# Designing a minibinder against an alphaproteobacterial surface antigen protein

The target is a surface antigen domain-containing protein from Alphaproteobacteria.

Target sequence: MKPLAVTAFVFAAMVGFGTGSHAKPLSRIIAEMGLSPADFNVVNATADSMLENGAPPVGTERNWTSQDSGSKGTIRVRDVRDNCVHFQHLIQPEGTEQVREVRTRRCQDAGGAWILTP

Starting binder: SDESERYELLALYQYKDGRIFWILNVPLDEVSEEEKEEIREAVRENYPGYDVRIYENEDGNLVIEIFPAQ

Folding the sequences together gives this model.
């Protein structure tokens, strides 16, 4: 076996290309999962609406859709503690059946503003 | 369904100033320069008018920071 094959050669000792099951590269995940800036505006507006009257109860849930792209999702309050609201996001970008889960947190500062605090 | 994902997406969010963050559970040194360039190309194609930085945060996780070019 050639030494160069080991370092650059994920190719020779590995399968990984050309047949059956293979890992999806991150560049393709970005292309399929990439929410547009307009989509993020809808997501952020939805989270803002859930915080309008202070921290909502755990289990509070709101759906959103982006008219520009057809992407959609759900935001749910998973926990409220330490002046923070922990959100669960289920996101389905336009053109895919896959749903992704991510978490975000918004924390209230001394002035009462809710700050995205990942 | 026929494809598995190599990376675990830990976080995806956007700040009011327009910066978008992808946080992935993979160290930067496990991402080849070729893959980094493929990521930059995908970002530029899918986010017109934005640019990209790829680095590792203090937790050892890959960060793809997408920000308005101007």
């Amino acid at each position: 076996m050639k030494p160069l094959a080991v370092t650059a050669f994920v190719f020779a000792a590995m399968v990984g290309f050309g047949t059956g099951s293979h890992a999806k590269p991150l560049s393709r995940i970005i292309a399929e999962m990439g929410l547009s800036p307009a989509d993020f505006n809808v997501v952020n507006a939805t989270a803002d609406s859930m915080l309008e009257n202070g921290a909502p109860p755990v289990g509070t849930e709101r759906n959103w859709t982006s008219q520009d792209s057809g992407s959609k999702g759900t935001i749910r309050v998973r926990d409220v503690r330490d002046n923070c609201v922990h959100f669960q996001h289920l996101i389905q970008p336009e053109g895919t059946e896959q749903v992704r889960e991510v978490r975000t947190r918004r924390c209230q500062d001394a002035g009462g503003a809710w700050i995205l605090t990942p | 369904s026929d494809e598995s994902e190599r990376y675990e997406l830990l976080a995806l969010y956007q700040y009011k100033d327009g910066r978008i963050f992808w946080i992935l559970n993979v160290p930067l040194d496990e991402v080849s320069e070729e893959e980094k360039e493929e990521i930059r190309e995908a970002v530029r194609e899918n986010y017109p008018g934005y640019d990209v930085r790829i680095y590792e945060n203090e937790d050892g996780n890959l960060v793809i920071e997408i920000f308005p070019a101007q």

All structures and effects on binding described here are computed, not measured, and reflect how a structure prediction model judges the interface.

## The binder's second strand and helix

Trial 1 swaps L to R at position 24 of the starting binder, our first baseline, and the modelled interface deteriorates sharply. The leucine sits on the binder's second strand and rests against the target's L26. With arginine there, the binder cannot be placed on the target with confidence. A likely reason is that a charged group gives up its water on entering this greasy patch and gets little in return.

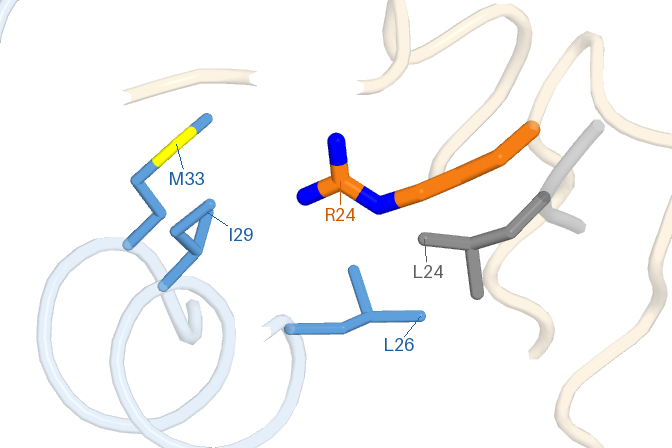
L to R at binder position 24, with the old side chain in gray, the new one in orange, and target residues L26, I29 and M33 in blue. Only one of the repeated predictions is pictured each time, with dashes for its possible hydrogen bonds; only those that persist from model to model count as bonds in the text.

In trial 2, N to I at position 46 leaves the modelled interface about level. The asparagine, on the binder's helix, only grazes the target's A31, whereas isoleucine settles against both I30 and A31. The added nonpolar contact brings no clear predicted benefit, so the baseline keeps N46.

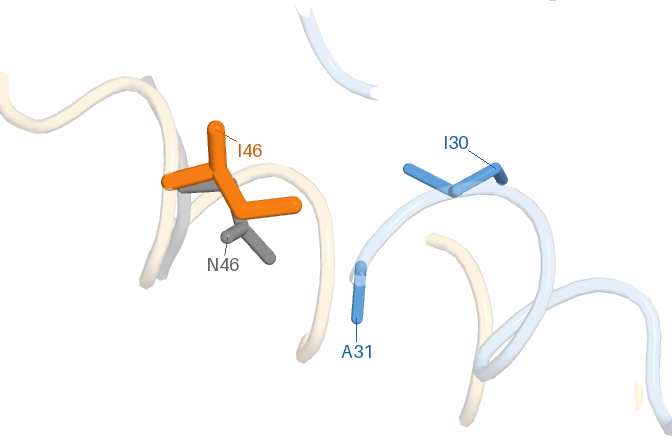
N to I at binder position 46, beside target residues I30 and A31.

Trial 3 combines Y to M at position 13 with V to T at position 43, and the modelled interface deteriorates badly. In the baseline, Y13 on the first strand lies against the target's L116 and P118, while V43 on the helix just brushes the target's I30. The variant has no reliable docking position. Losing a flat ring beside a proline could be responsible, as could putting a hydroxyl in a nonpolar spot, but this trial cannot separate the two.

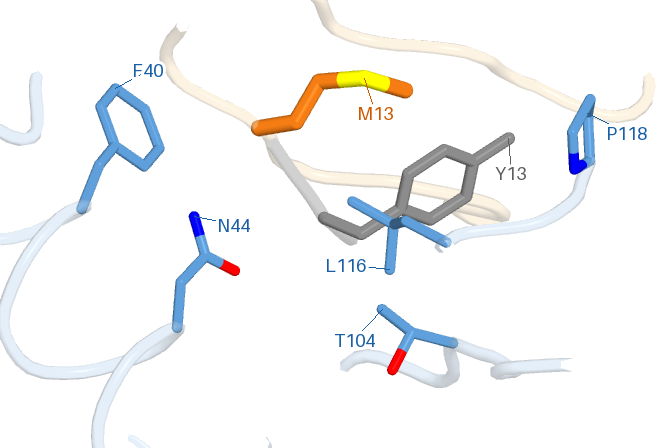
Y to M at binder position 13, with target residues F40, N44, T104, L116 and P118.

Trial 4 pairs W to Y at position 22 with I to V at position 39. The modelled interface improves, and both swaps enter the baseline. On the second strand, tryptophan covers the target's I29, I30, M33 and G34. Tyrosine keeps a ring against I29 and I30 and hydrogen bonds to the backbone of M33. On the helix, the smaller valine still meets the target's L26 and now also touches S27.

Farther away, the binder's L10 gains a backbone hydrogen bond to the target's R103, and the binder's Y7 and L9 reach the target's P25 and M33, respectively. Binder E5 loses touch with target I29, as does binder Y47 with target P37. Tyrosine plausibly suits a place where greasy side chains border exposed backbone, though either swap could account for the gain.

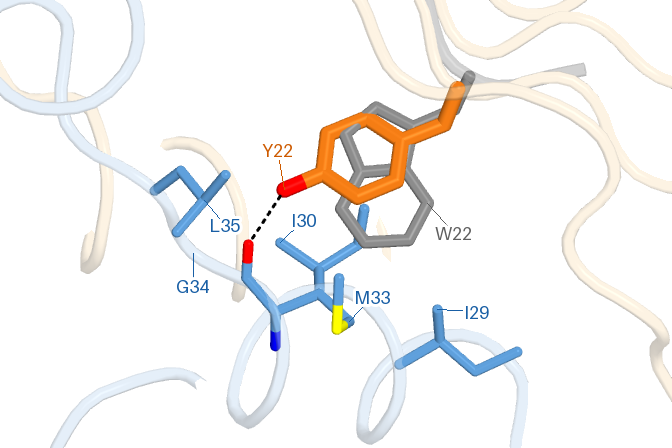
W to Y at binder position 22, among target residues I29, I30, M33, G34 and L35.

## The N-terminal loop and first strand

With E to Y at position 5 in trial 5, the modelled interface deteriorates. This glutamate, in the binder's N-terminal loop, forms salt bridges with the target's K24 and R100. Tyrosine lies against the target's K24, I29 and R100 and hydrogen bonds to E32, but it carries no charge. The hydrogen bonds from the binder's L10 and Y22 also disappear. Charge pairing seems to be worth more here than extra contact, and E5 stays.

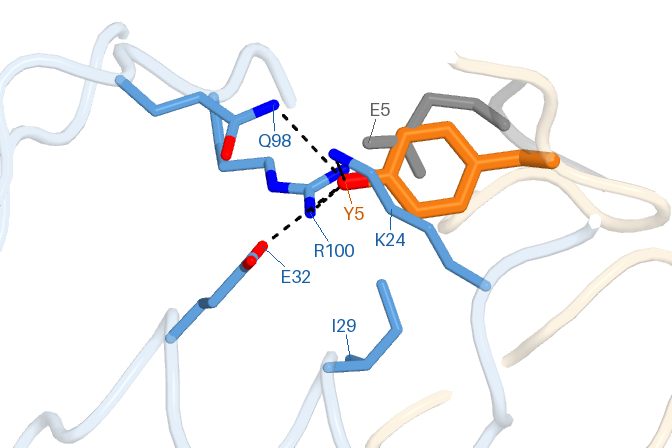
E to Y at binder position 5, with target residues K24, I29, E32, Q98 and R100.

Trial 6, Y to N at position 15, makes little difference to the modelled interface. The tyrosine reaches from the first strand to the target's L116 and P118, while asparagine finds no lasting partner. A few other contacts fade too, including the backbone bond between binder L10 and target R103. The ring may be dispensable because the binder's Y13 covers the same target residues. The baseline retains Y15.

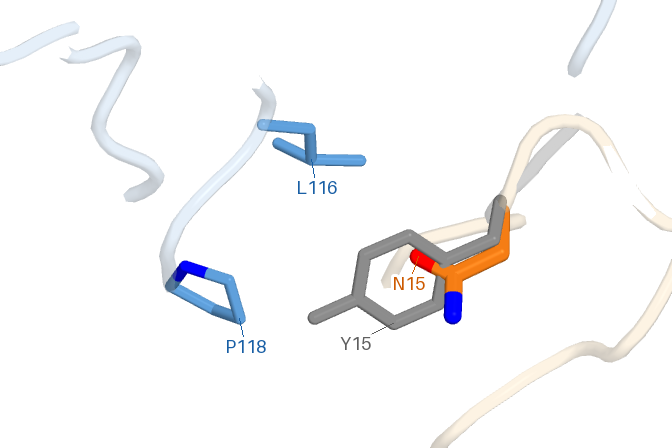
Y to N at binder position 15, near target residues L116 and P118.

## Facing the target's L26, I29 and I30

Trial 7 makes the swap of L to R at position 24 on the current baseline, and the modelled interface deteriorates severely. Leucine's contact with the target's L26 again gives way to a complex with no trustworthy arrangement. Having Y22 and V39 in the binder apparently makes this spot no more welcoming to arginine.

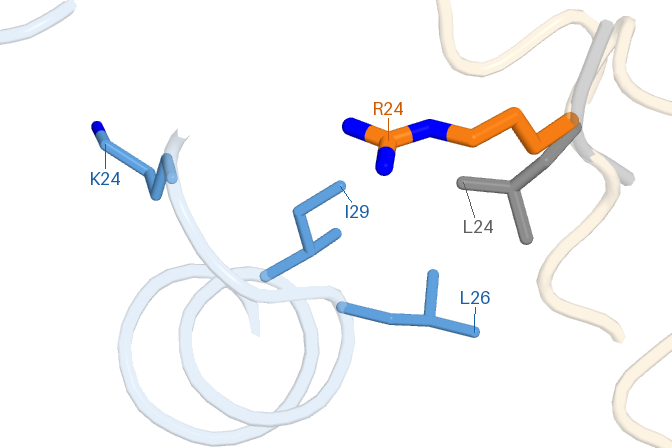
L to R at binder position 24, with the variant overlaid on the earlier design's pose and target residues K24, L26 and I29 drawn.

In trial 8, Y to L at position 22 causes a steep deterioration in the modelled interface. Tyrosine touches the target's I29 and I30 and bonds to the backbone of M33, but with leucine no convincing bound structure emerges. Leucine has neither a broad ring nor a hydrogen bond donor, both of which tyrosine and the original tryptophan offer. Being hydrophobic does not appear to be enough at this position.

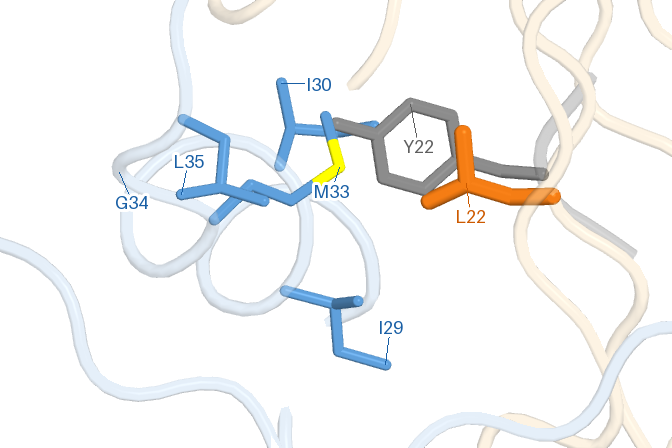
Y to L at binder position 22, with target residues I29, I30, M33, G34 and L35.

Trial 9 swaps V to K at position 43, and the modelled interface deteriorates heavily. Valine makes only glancing contact with the target's I30, yet lysine leaves the binder's placement uncertain. So faint a contact does not explain the loss. A long, charged side chain may fit poorly between the binder's helix and the target, or it may disturb the binder's own core.

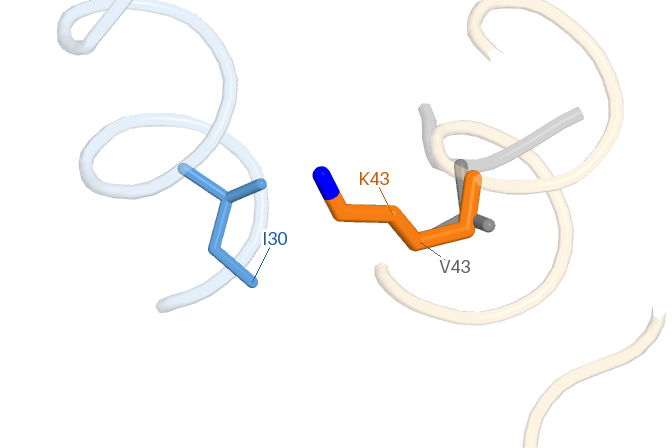
V to K at binder position 43, next to target residue I30.

Trial 10 brings Y to V at position 22 together with L to I at position 24. The modelled interface deteriorates, and neither swap is kept. Valine holds on to the target's I30 but loses tyrosine's contact with I29 and its bond to M33, while isoleucine touches both L26 and I29 of the target. The setback is milder than with leucine at position 22, perhaps because isoleucine partly covers for the missing ring, although the separate effects are unknown.

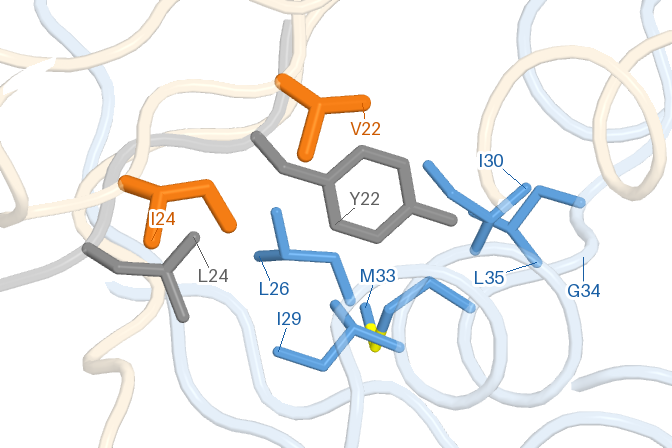
Y to V at binder position 22 and L to I at position 24, with target residues L26, I29, I30, M33, G34 and L35.

## The first strand and the rim of the interface

Trial 11 swaps A to E at position 11, and the modelled interface improves, so E11 joins the baseline. Alanine, on the first strand, only skims the target's V102 and R103. Glutamate does much the same and also grazes P118, while the binder's Y22 loses its hydrogen bond to the target's M33. These contacts do not explain the gain. Attraction to the target's positively charged R103 is possible, but no salt bridge appears.

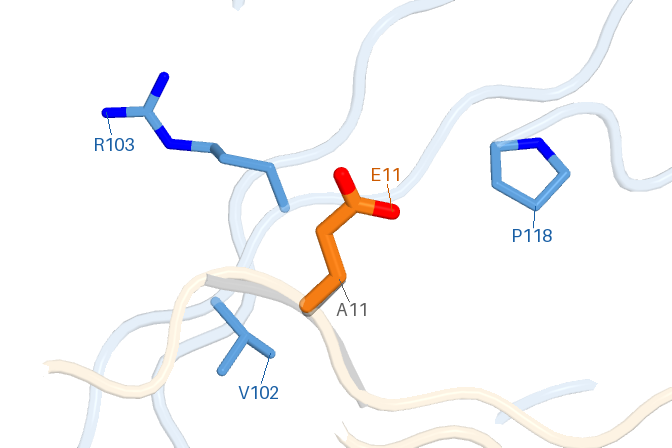
A to E at binder position 11, near target residues V102, R103 and P118.

After A to H at position 42 in trial 12, the modelled interface deteriorates markedly. Alanine's methyl group sits on the binder's helix against the target's S27 and I30. Histidine meets I30 and A31 instead, and the binder's Y7 and Y47 lose their respective contacts with the target's P25 and G34. The two helices probably approach too closely here to take a ring comfortably.

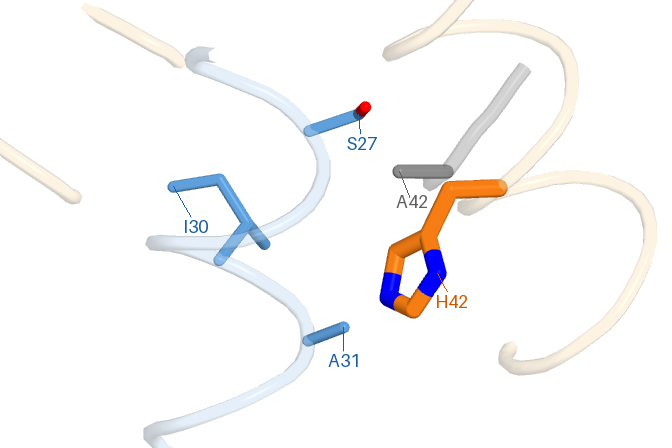
A to H at binder position 42, facing target residues S27, I30 and A31.

In trial 13, Q to Y at position 14 comes with Y to V at position 50, and the result is a large deterioration in the modelled interface. Like the glutamine it replaces on the first strand, Y14 touches the target's F40 and bonds through its backbone to N44. It also reaches the target's P37, which position 50 on the third strand no longer holds once it is valine.

Contacts shuffle along the first strand: binder Y13 gains a hydrogen bond to the backbone of target R105, for instance, while binder Y15 parts from target P118. The new ring may be a poor substitute for the old one at P37, but neither swap can be blamed alone. Both are dropped.

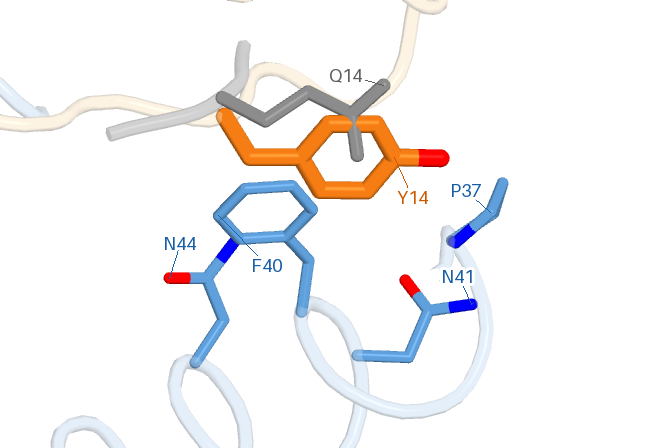
Q to Y at binder position 14, with target residues P37, F40, N41 and N44.

## The nonpolar patch and its neighbouring loop

Trial 14 swaps L to D at position 24, and the modelled interface deteriorates drastically. Where leucine leans on the target's L26, aspartate yields no dependable complex. Both positive and negative side chains have now fared badly here, which suggests that the trouble lies in burying a charge of either sign.

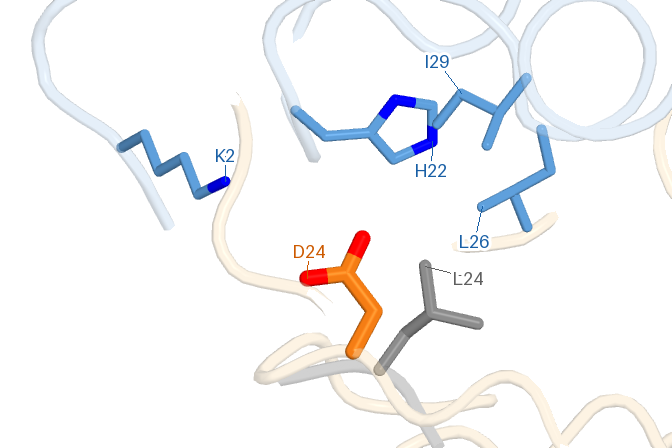
L to D at binder position 24, with target residues K2, H22, L26 and I29.

With L to E at position 9 in trial 15, the modelled interface deteriorates greatly. From the binder's loop, leucine spans M33 on a target helix and V102 on a target strand. Glutamate keeps no stable contact, the binder shifts on the target, and the salt bridge between binder E5 and target R100 breaks. Leucine probably acts as a nonpolar anchor that helps set the binder's position.

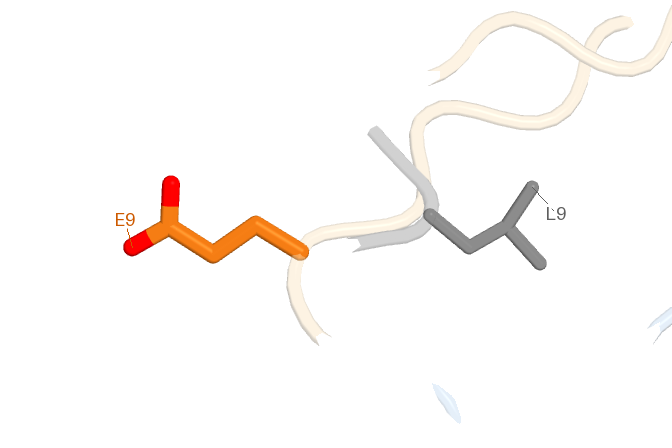
L to E at binder position 9, with the old binder overlaid on the new pose and no target residue near enough to draw.

Trial 16 swaps L to F at position 24. The modelled interface improves, making this variant the baseline. Leucine reaches only the target's L26, whereas phenylalanine lies across L26 and I29. Nearby contacts adjust: binder V39 picks up target I30 and binder N46 picks up A31, while binder A42 leaves I30 and binder I64 leaves L26.

The larger ring likely fills this greasy patch more completely. Isoleucine also reaches the target's I29 in trial 10, but the accompanying swap at position 22 hides whatever effect it has alone.

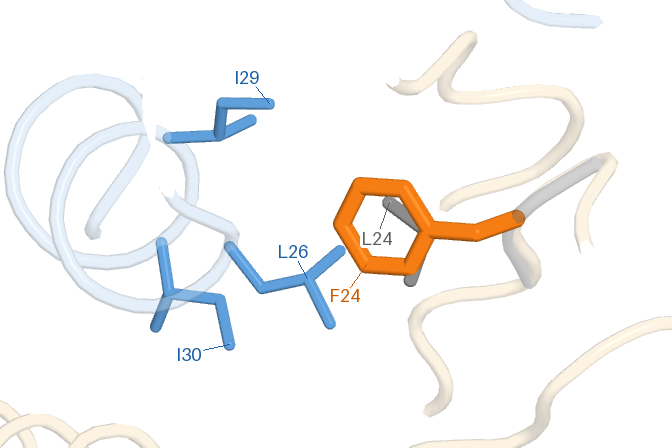
L to F at binder position 24, beside target residues L26, I29 and I30.

In trial 17, E to S at position 3 leaves the modelled interface essentially unchanged. The glutamate, near the binder's N-terminus, touches the target's K24 and forms a salt bridge with R28. Serine makes no persistent contact, and the binder's S4 loses its backbone bonds to the target's H22 and K24. Such contacts may count for little at a chain end that is probably flexible and exposed to water. The baseline keeps E3.

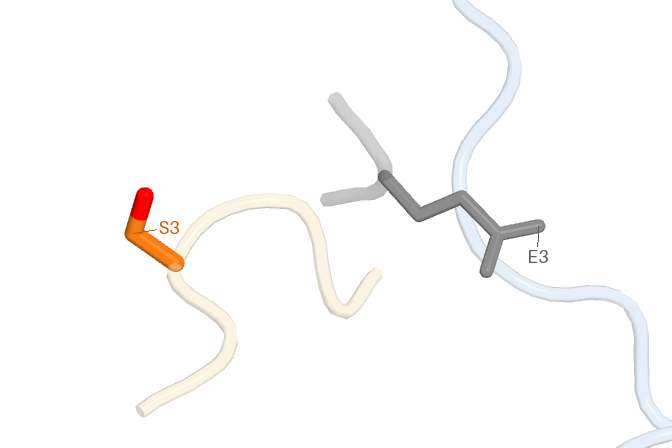
E to S at binder position 3, with the old binder superimposed on the new pose and no target residue within drawing range.

## The interface as a whole

The best design overall comes from trial 16. It carries A to E at position 11, W to Y at position 22, L to F at position 24 and I to V at position 39. Its modelled interface is greatly improved over the starting one and is predicted with confidence.

Final binder: SDESERYELLELYQYKDGRIFYIFNVPLDEVSEEEKEEVREAVRENYPGYDVRIYENEDGNLVIEIFPAQ

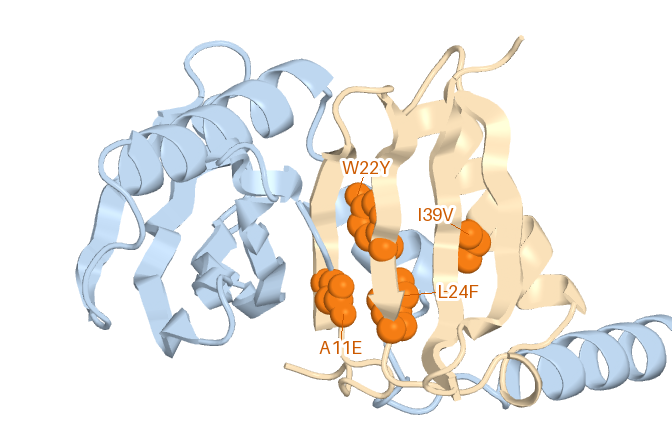
The whole final complex, with the target in pale blue, the binder in pale orange and the side chains that differ from the start as orange spheres.

Above all, the predictions favor a binder that covers the target's nonpolar L26, I29, I30 and M33. Binder position 24 calls for a hydrophobic side chain, with phenylalanine the best of those tried. Position 22 appears to need an aromatic ring, and tyrosine there, alongside valine at 39, also bonds to the target's backbone, at G34 in the final model. Leucine at binder position 9 links this patch to the target's V102, while the binder's helix does well with compact, nonpolar A42 and V43.

Around that centre, the favored design lays its first strand beside the target's R103, with binder L12 and Q14 against target F40, binder Y13 against L116 and P118, and binder Y50 from the third strand against P37. None of these binder side chains is tested alone. The predictions also prefer glutamate at binder positions 5 and 11, near the target's R100 and R103, and are largely indifferent to the swaps tried at 3, 15 and 46.

They argue against charge at binder positions 9, 24 and 43, bulk at 42, and loss of the ring at 22. Extra contacts alone are no guarantee of a better predicted interface, so the guide is how well each side chain's size and chemistry match the surface it faces.